How do you grip a surface where greasy side chains lie right beside charged ones? The greasy ones favor burial, while the charged ones pay a price for leaving water. That is the problem posed by our target, a flavodoxin domain-containing protein from a Caldilineaceae bacterium, and we approach it with an 81-residue minibinder. Every structure and binding effect here is computed, and none is measured.

Here is the target: MDIRIIYDSEFGNTARIAEAIAQGARTAAANADHVTLHHISDVQPEQVLAADLLVIGSPTQGFRPTAPVRTLLSKLPRTGLAGKAVAAFDTRFTEEEIKSIGRMLSTMVDLFGYAAPRLADTAGKKGARLLVPPEGFYVGGKEGPLLEGELARAEAWGAHLLGE

And here is the starting binder: EAFLSLFEGFADQSPEFRRYLRAFEEKVREAREAKRRGGSDEEMDRFREELLEILRKMLEERRRHHGLTPRELLFEDFAEY

Structure prediction before any mutation:
Amino acid sequence: MDIRIIYDSEFGNTARIAEAIAQGARTAAANADHVTLHHISDVQPEQVLAADLLVIGSPTQGFRPTAPVRTLLSKLPRTGLAGKAVAAFDTRFTEEEIKSIGRMLSTMVDLFGYAAPRLADTAGKKGARLLVPPEGFYVGGKEGPLLEGELARAEAWGAHLLGE
Amino acid sequence: EAFLSLFEGFADQSPEFRRYLRAFEEKVREAREAKRRGGSDEEMDRFREELLEILRKMLEERRRHHGLTPRELLFEDFAEY
């Protein structure tokens, strides 16, 4: 099973989550060498189309995935992910933090959502099967840090993907 | 909705800020209606861009008058993040 974990990251938090997911998947995989981790800047569409399981992650920026991740997916053929599984993740603020900032922010989240559900929906429109519900991992601010326990949770989530 | 609580009554002090706030509220209503009707991803992305632009103008107007509070700085980070 060829598992490709592809991510974008601006301040390093999403990269650390992606690395933890890869570590969890490798410990659960029959062959750890088939779990590969790729920054979005190193990925061409052909490499995405080669995976059996595509794991794609992005911070939520402006209430959507980053532009490089959106651009990569837009380049895929309409049925390019047919027969493939996808899992999506993002980094985001907690609901408590969003509420404490104010209703304008809550309203934007209600209208437009987070990166991971959008990534999953886009991949589904390209023919992919969603392996697990989209997942969010929490940061304390734009530049971090990740909340305590999130790296362990990401590792467990990565291992869980292999049991599906 | 209590949009004004973030800005501590600033809308009463700036006609330009009040105009942007009203534009934000109106655009939110339009976006909610479009979402309820099952608006396309492209249509919703246009609403997102318009709303973010209005938010940027509101924060810029606030900053011009007396800077941003710590809570407003966090809001700015999230809106531009």

The binder's first two helices cover a hydrophobic strip formed by the target's M104, M108, L111 and F112. Its third helix lies against the target's I101, L105, F63 and F93, and its tail reaches the loops holding Q61 and K142. Each design is built on, and compared with, the best one so far, which I'll call the working design.

We begin with M44L. Put this into the binder, and the target is predicted to find it an essentially unchanged partner. The methionine, in the second helix, rests on the target's F112, whereas the shorter leucine only grazes it. That contact seems to matter little, and we keep the starting sequence.

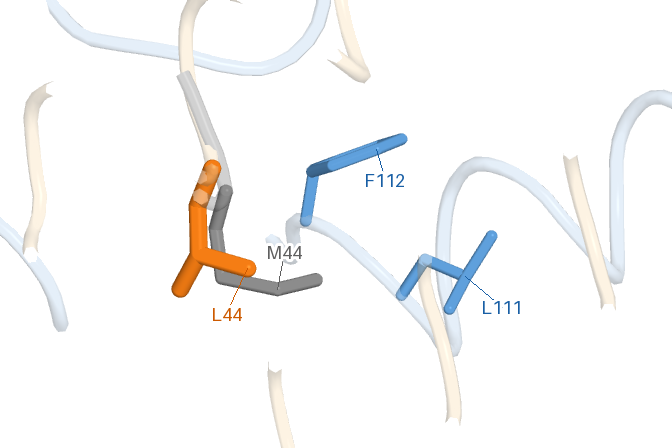
M44L near the target's L111 and F112, with the old side chain gray, the new one orange and target residues blue. Dashes in these pictures mark polar contacts in a single prediction; the text follows the consensus of the predictions, so the two can differ.

Next, R71I with F78K probably impairs binding, the prediction says. Both sit in the third helix. Isoleucine trades a hydrogen bond to the backbone of the target's S100 for packing on I101. Lysine gives up the phenylalanine's contacts with the target's F63, F93 and L105, and the whole binder shifts. A charge plausibly fits that greasy spot poorly, but we can't separate the two replacements.

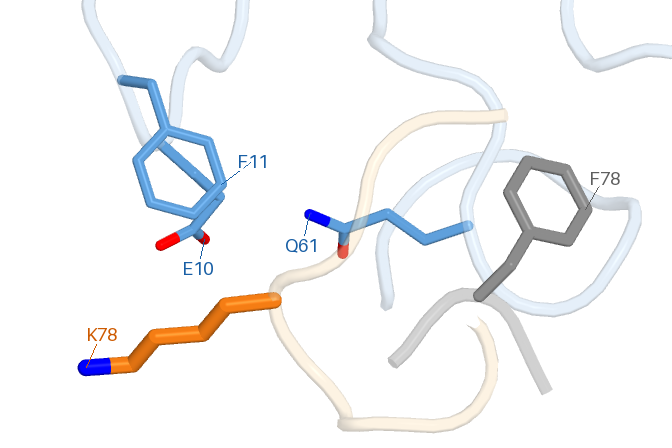
F78K, with the old binder laid onto the new pose and the target's E10, F11 and Q61 drawn.

The F78A variant gains predicted affinity. Alanine keeps only the contact with the target's F93, so look at its neighbors. The binder's E80 gains a backbone hydrogen bond with the target's G62. The binder's Y81 stops packing on the target's F11 and Q61, settles against P59 and hydrogen-bonds to T91. My inference is that a small, uncharged side chain lets the tail seat better. F78A enters the working design.

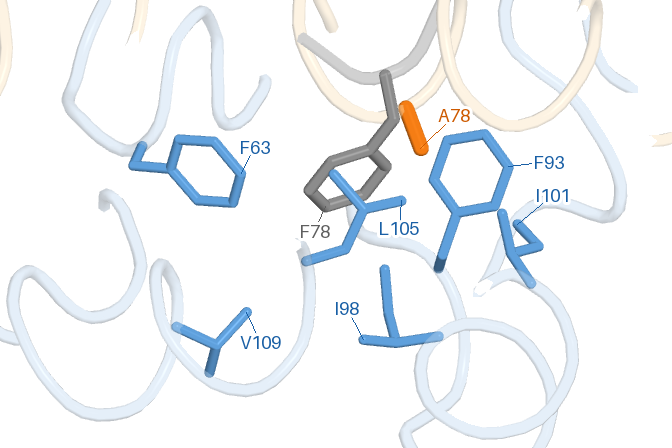
F78A among the target's F63, F93, I98, I101, L105 and V109.

Now introduce H65P and T69S, and we expect the target to find a looser partner. Neither position holds a lasting contact with it, before or after, so contacts don't explain this. Proline lacks a backbone NH and may disturb the binder's second helix, though the serine in the following loop could contribute.

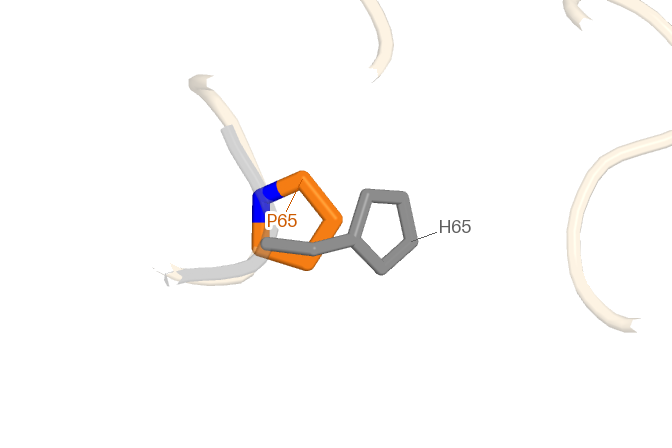
H65P, with no target residue close enough to be drawn.

R48E with L51F, both in the second helix, is predicted to impair binding severely. Glutamate loses the arginine's hydrogen bond to the backbone of the target's G62, but forms salt bridges with R64 and R118. Phenylalanine keeps the target's F112 and exchanges M108 for L111. Meanwhile, the binder's L52 loses the target's F63 and M108, and its L55 loses M104. Attractive charges apparently can't make up for disrupted packing, whichever replacement causes it.

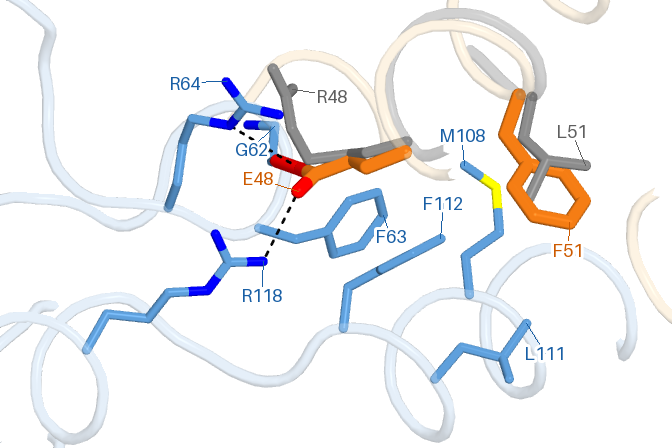
R48E and L51F with the target's G62, F63, R64, M108, L111, F112 and R118.

The variant carrying L55D and Y81N loses computed affinity. The leucine, in the second helix, lies on the target's M104 and M108; aspartate brings a charge there and scarcely reaches M104. The terminal tyrosine nestles among the target's P59, T91, R92, F93, V139 and K142, while asparagine merely brushes the area and loses the hydrogen bonds. Either loss could be responsible.

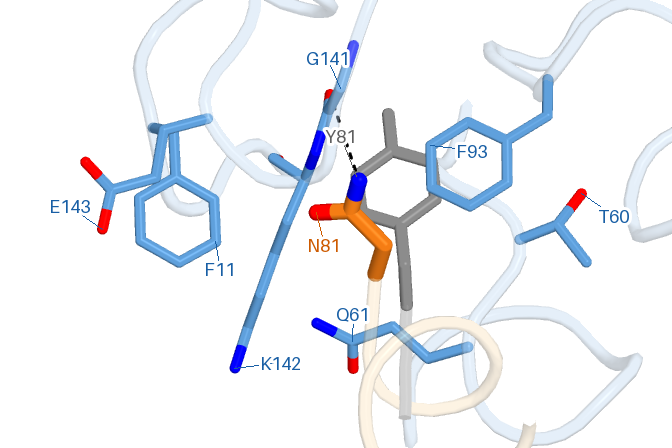
Y81N with the target's F11, T60, Q61, F93, G141, K142 and E143.

What about R48Q alone? The target is again predicted to find a looser partner. Glutamine removes a positive charge beside the target's R64, still packs on R64 and F112, and hydrogen-bonds to R118 and the backbone of G62 and F63. On paper that looks attractive, so the contacts don't account for the loss. Perhaps arginine's length suits this spot in a way that neither glutamine nor glutamate matches.

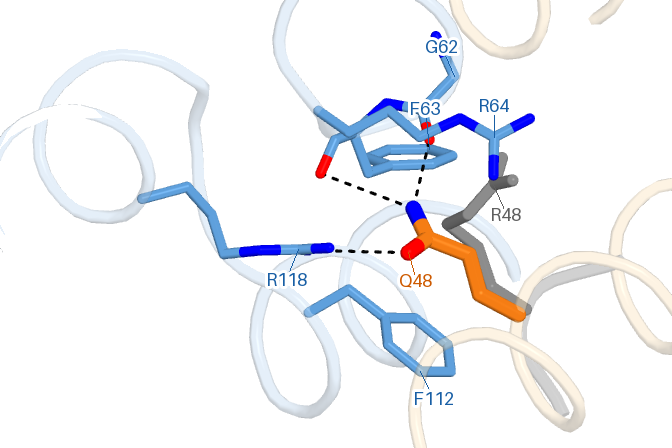
R48Q with the target's G62, F63, R64, F112 and R118.

F3Y probably makes little difference to modelled binding. In the binder's opening loop, either ring lies on the target's R103 and M104, and the new hydroxyl adds a hydrogen bond to T107. Such a bond may simply replace one with water. We stay with phenylalanine.

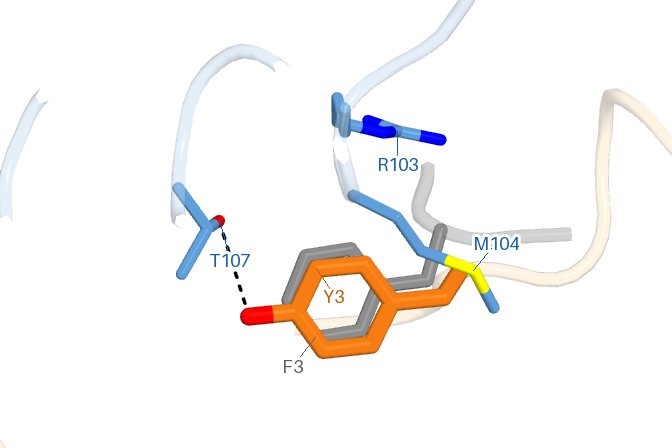
F3Y beside the target's R103, M104 and T107.

The R32P and K35M variant loses predicted affinity. In the first helix, proline gives up the arginine's packing on the target's L111. Methionine still touches L111, but can't donate the lysine's hydrogen bonds to the backbone of the target's D110 and L111. A strained helix and lost hydrogen bonds are both reasonable suspects.

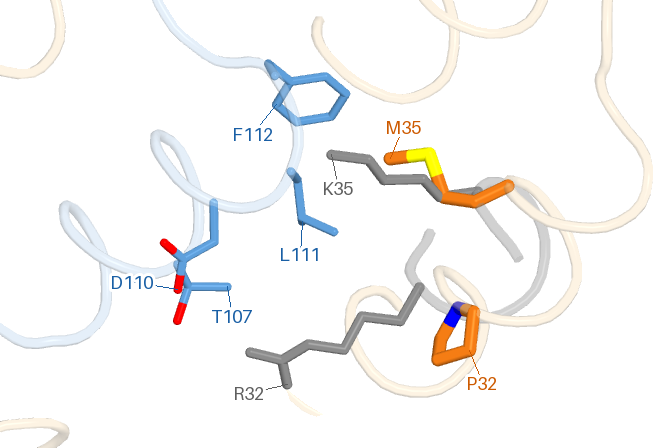
R32P and K35M with the target's T107, D110, L111 and F112.

Build in A31I, also in the first helix, and the target should find a looser partner, by computation. Both side chains touch its L111, so the extra bulk reaches nothing new, and the binder's F3 slips off the target's R103. I suspect that a branched side chain crowds a space that alanine already fills.

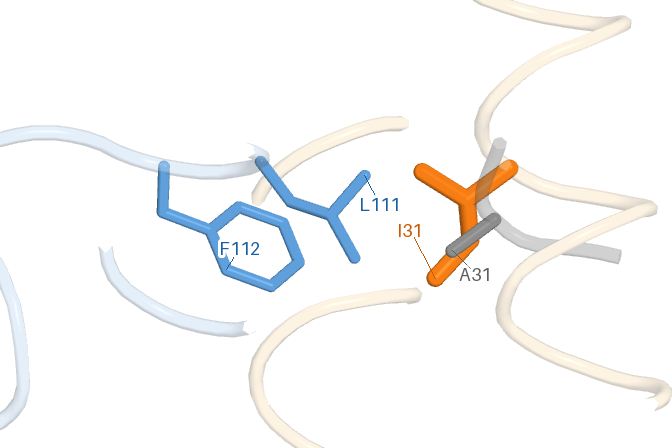
A31I beside the target's L111 and F112.

E80N with Y81S is expected to impair binding. Asparagine loses the glutamate's salt bridge to the target's K142 and its backbone bond to G62, and the binder's D77 loses its own bridge to K142. Serine preserves backbone bonds with the target's Q61 and G62, but none of the ring's packing or its bond to T91. Notice that both designs lacking this tyrosine fare worse, although each carries another change.

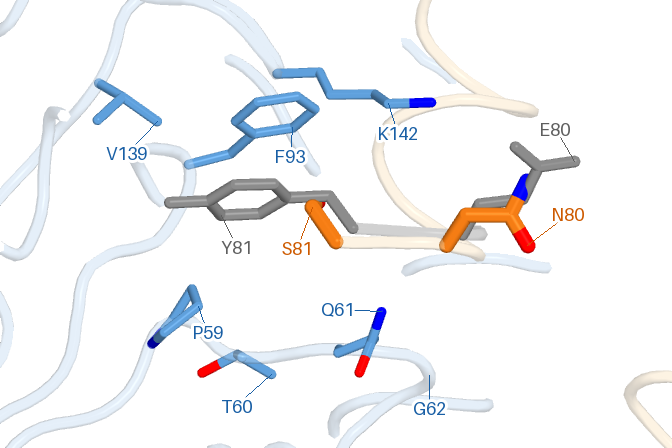
E80N and Y81S with the target's P59, T60, Q61, G62, F93, V139 and K142.

The variant with L55M and L74R gains modelled affinity. Methionine stays on the target's M108 but lets go of M104. In the third helix, arginine keeps the leucine's packing on the target's I101, and adds a salt bridge to E97 and a hydrogen bond to S100. A greasy stem with a charged tip looks well suited to this boundary, though the gain belongs to the pair. Both join the working design.

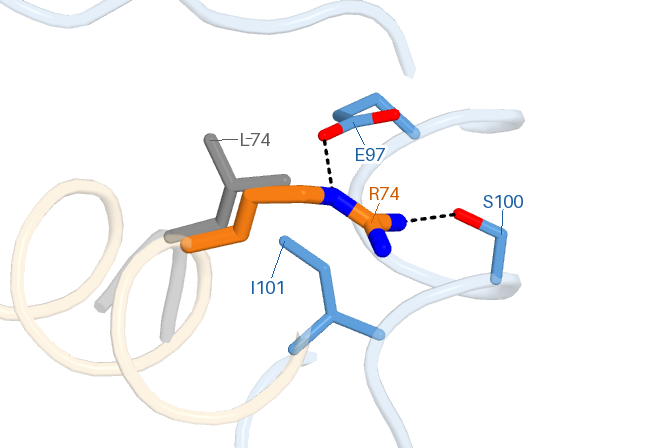
L74R with the target's E97, S100 and I101.

With A79I and E80N in the third helix, the target is predicted to find much the same partner. Isoleucine, like alanine, only skims the target's L105, and asparagine loses the links to G62 and K142. The binder's Y81 leaves the target's T91 but regains F11 and Q61, which may compensate. We keep neither replacement.

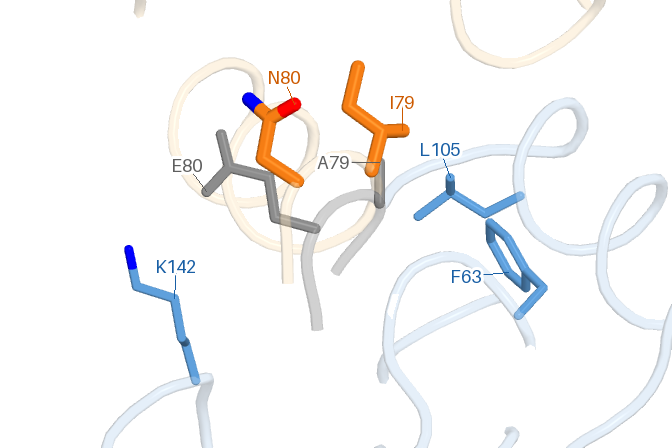
A79I and E80N with the target's F63, L105 and K142.

D77A probably leaves binding about where it is, according to the calculation. Alanine, in the third helix, still touches the target's K142 but loses the salt bridge. That bridge seems dispensable, perhaps because the binder's E80 also pairs with this lysine.

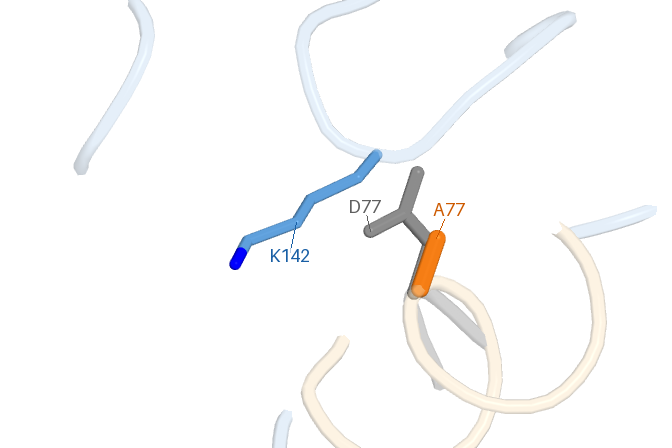
D77A beside the target's K142.

The D41R variant keeps its predicted affinity. Early in the second helix, aspartate pairs with the target's K125 while sitting near the negative D121. Arginine pairs with D121, hydrogen-bonds to T122 and leans on R118, but now has like charges nearby in R118 and K125. Each charge meets attraction and repulsion, which may roughly cancel.

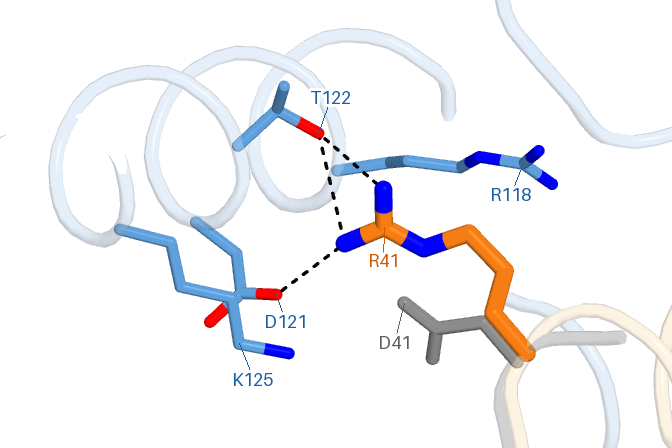
D41R with the target's R118, D121, T122 and K125.

Try D41S with F47L, and we expect an unchanged partner for the target, near enough. Serine drops both the attraction to the target's K125 and the repulsion from D121. Leucine, further along the helix, hardly reaches the target's F112, where phenylalanine packs. Neither contact appears essential.

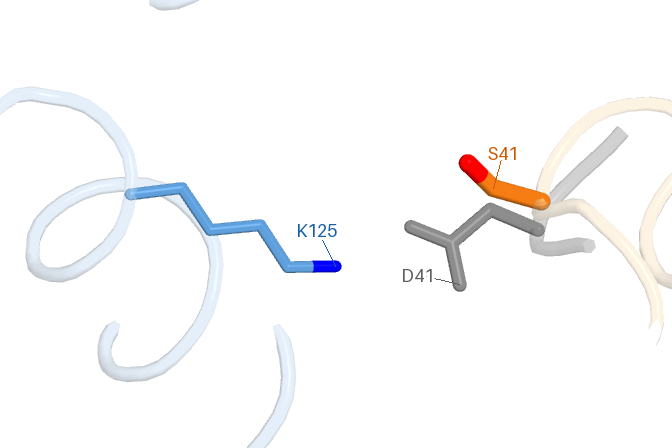
D41S near the target's K125.

D41R with E80N probably makes no real difference to predicted binding. Arginine again pairs with the target's D121, asparagine gives up G62 and K142, and the binder's E49 loses a salt bridge to the target's R64. Since D41R alone is neutral, E80N appears harmless too. That points toward the missing tyrosine as the trouble in the earlier E80N and Y81S design.

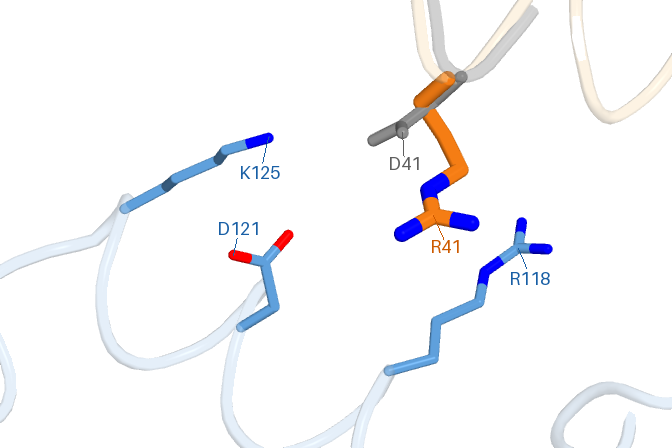
D41R with the target's R118, D121 and K125.

So the best design overall carries F78A, L55M and L74R. It is predicted to bind far better than the start, and its interface is modelled with confidence.

Here is its sequence: EAFLSLFEGFADQSPEFRRYLRAFEEKVREAREAKRRGGSDEEMDRFREELLEIMRKMLEERRRHHGLTPRELRFEDAAEY

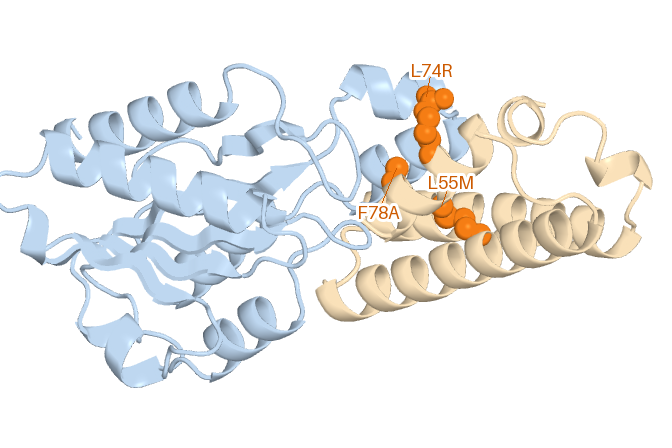
The whole final complex, with the target pale blue, the binder pale orange and side chains that differ from the start as orange spheres.

What does this target want? The predictions favor hydrophobic cover over its M104, L105, M108 and F112, supplied here by the binder's F24, L51, L52, M55 and F75. They favor small side chains at binder positions 31 and 78, arginine at 48, and a tyrosine at 81 tucked among the target's loops. With less certainty, since the evidence comes from paired replacements, they favor arginine at 74 reaching the target's E97, and lysine at 35 bonding to the target's backbone.

Binder positions 3, 41, 44, 47, 77, 79 and 80 tolerate the replacements tried, and swapping salt bridges at 41 brings no predicted gain. The predictions discourage extra bulk at 31 and shortening the arginine at 48. More tentatively, they warn against prolines in the helices, a bulky ring at 51, a small polar residue at 81, and charges at 55 or 78, where the binder faces the target's hydrophobic surface.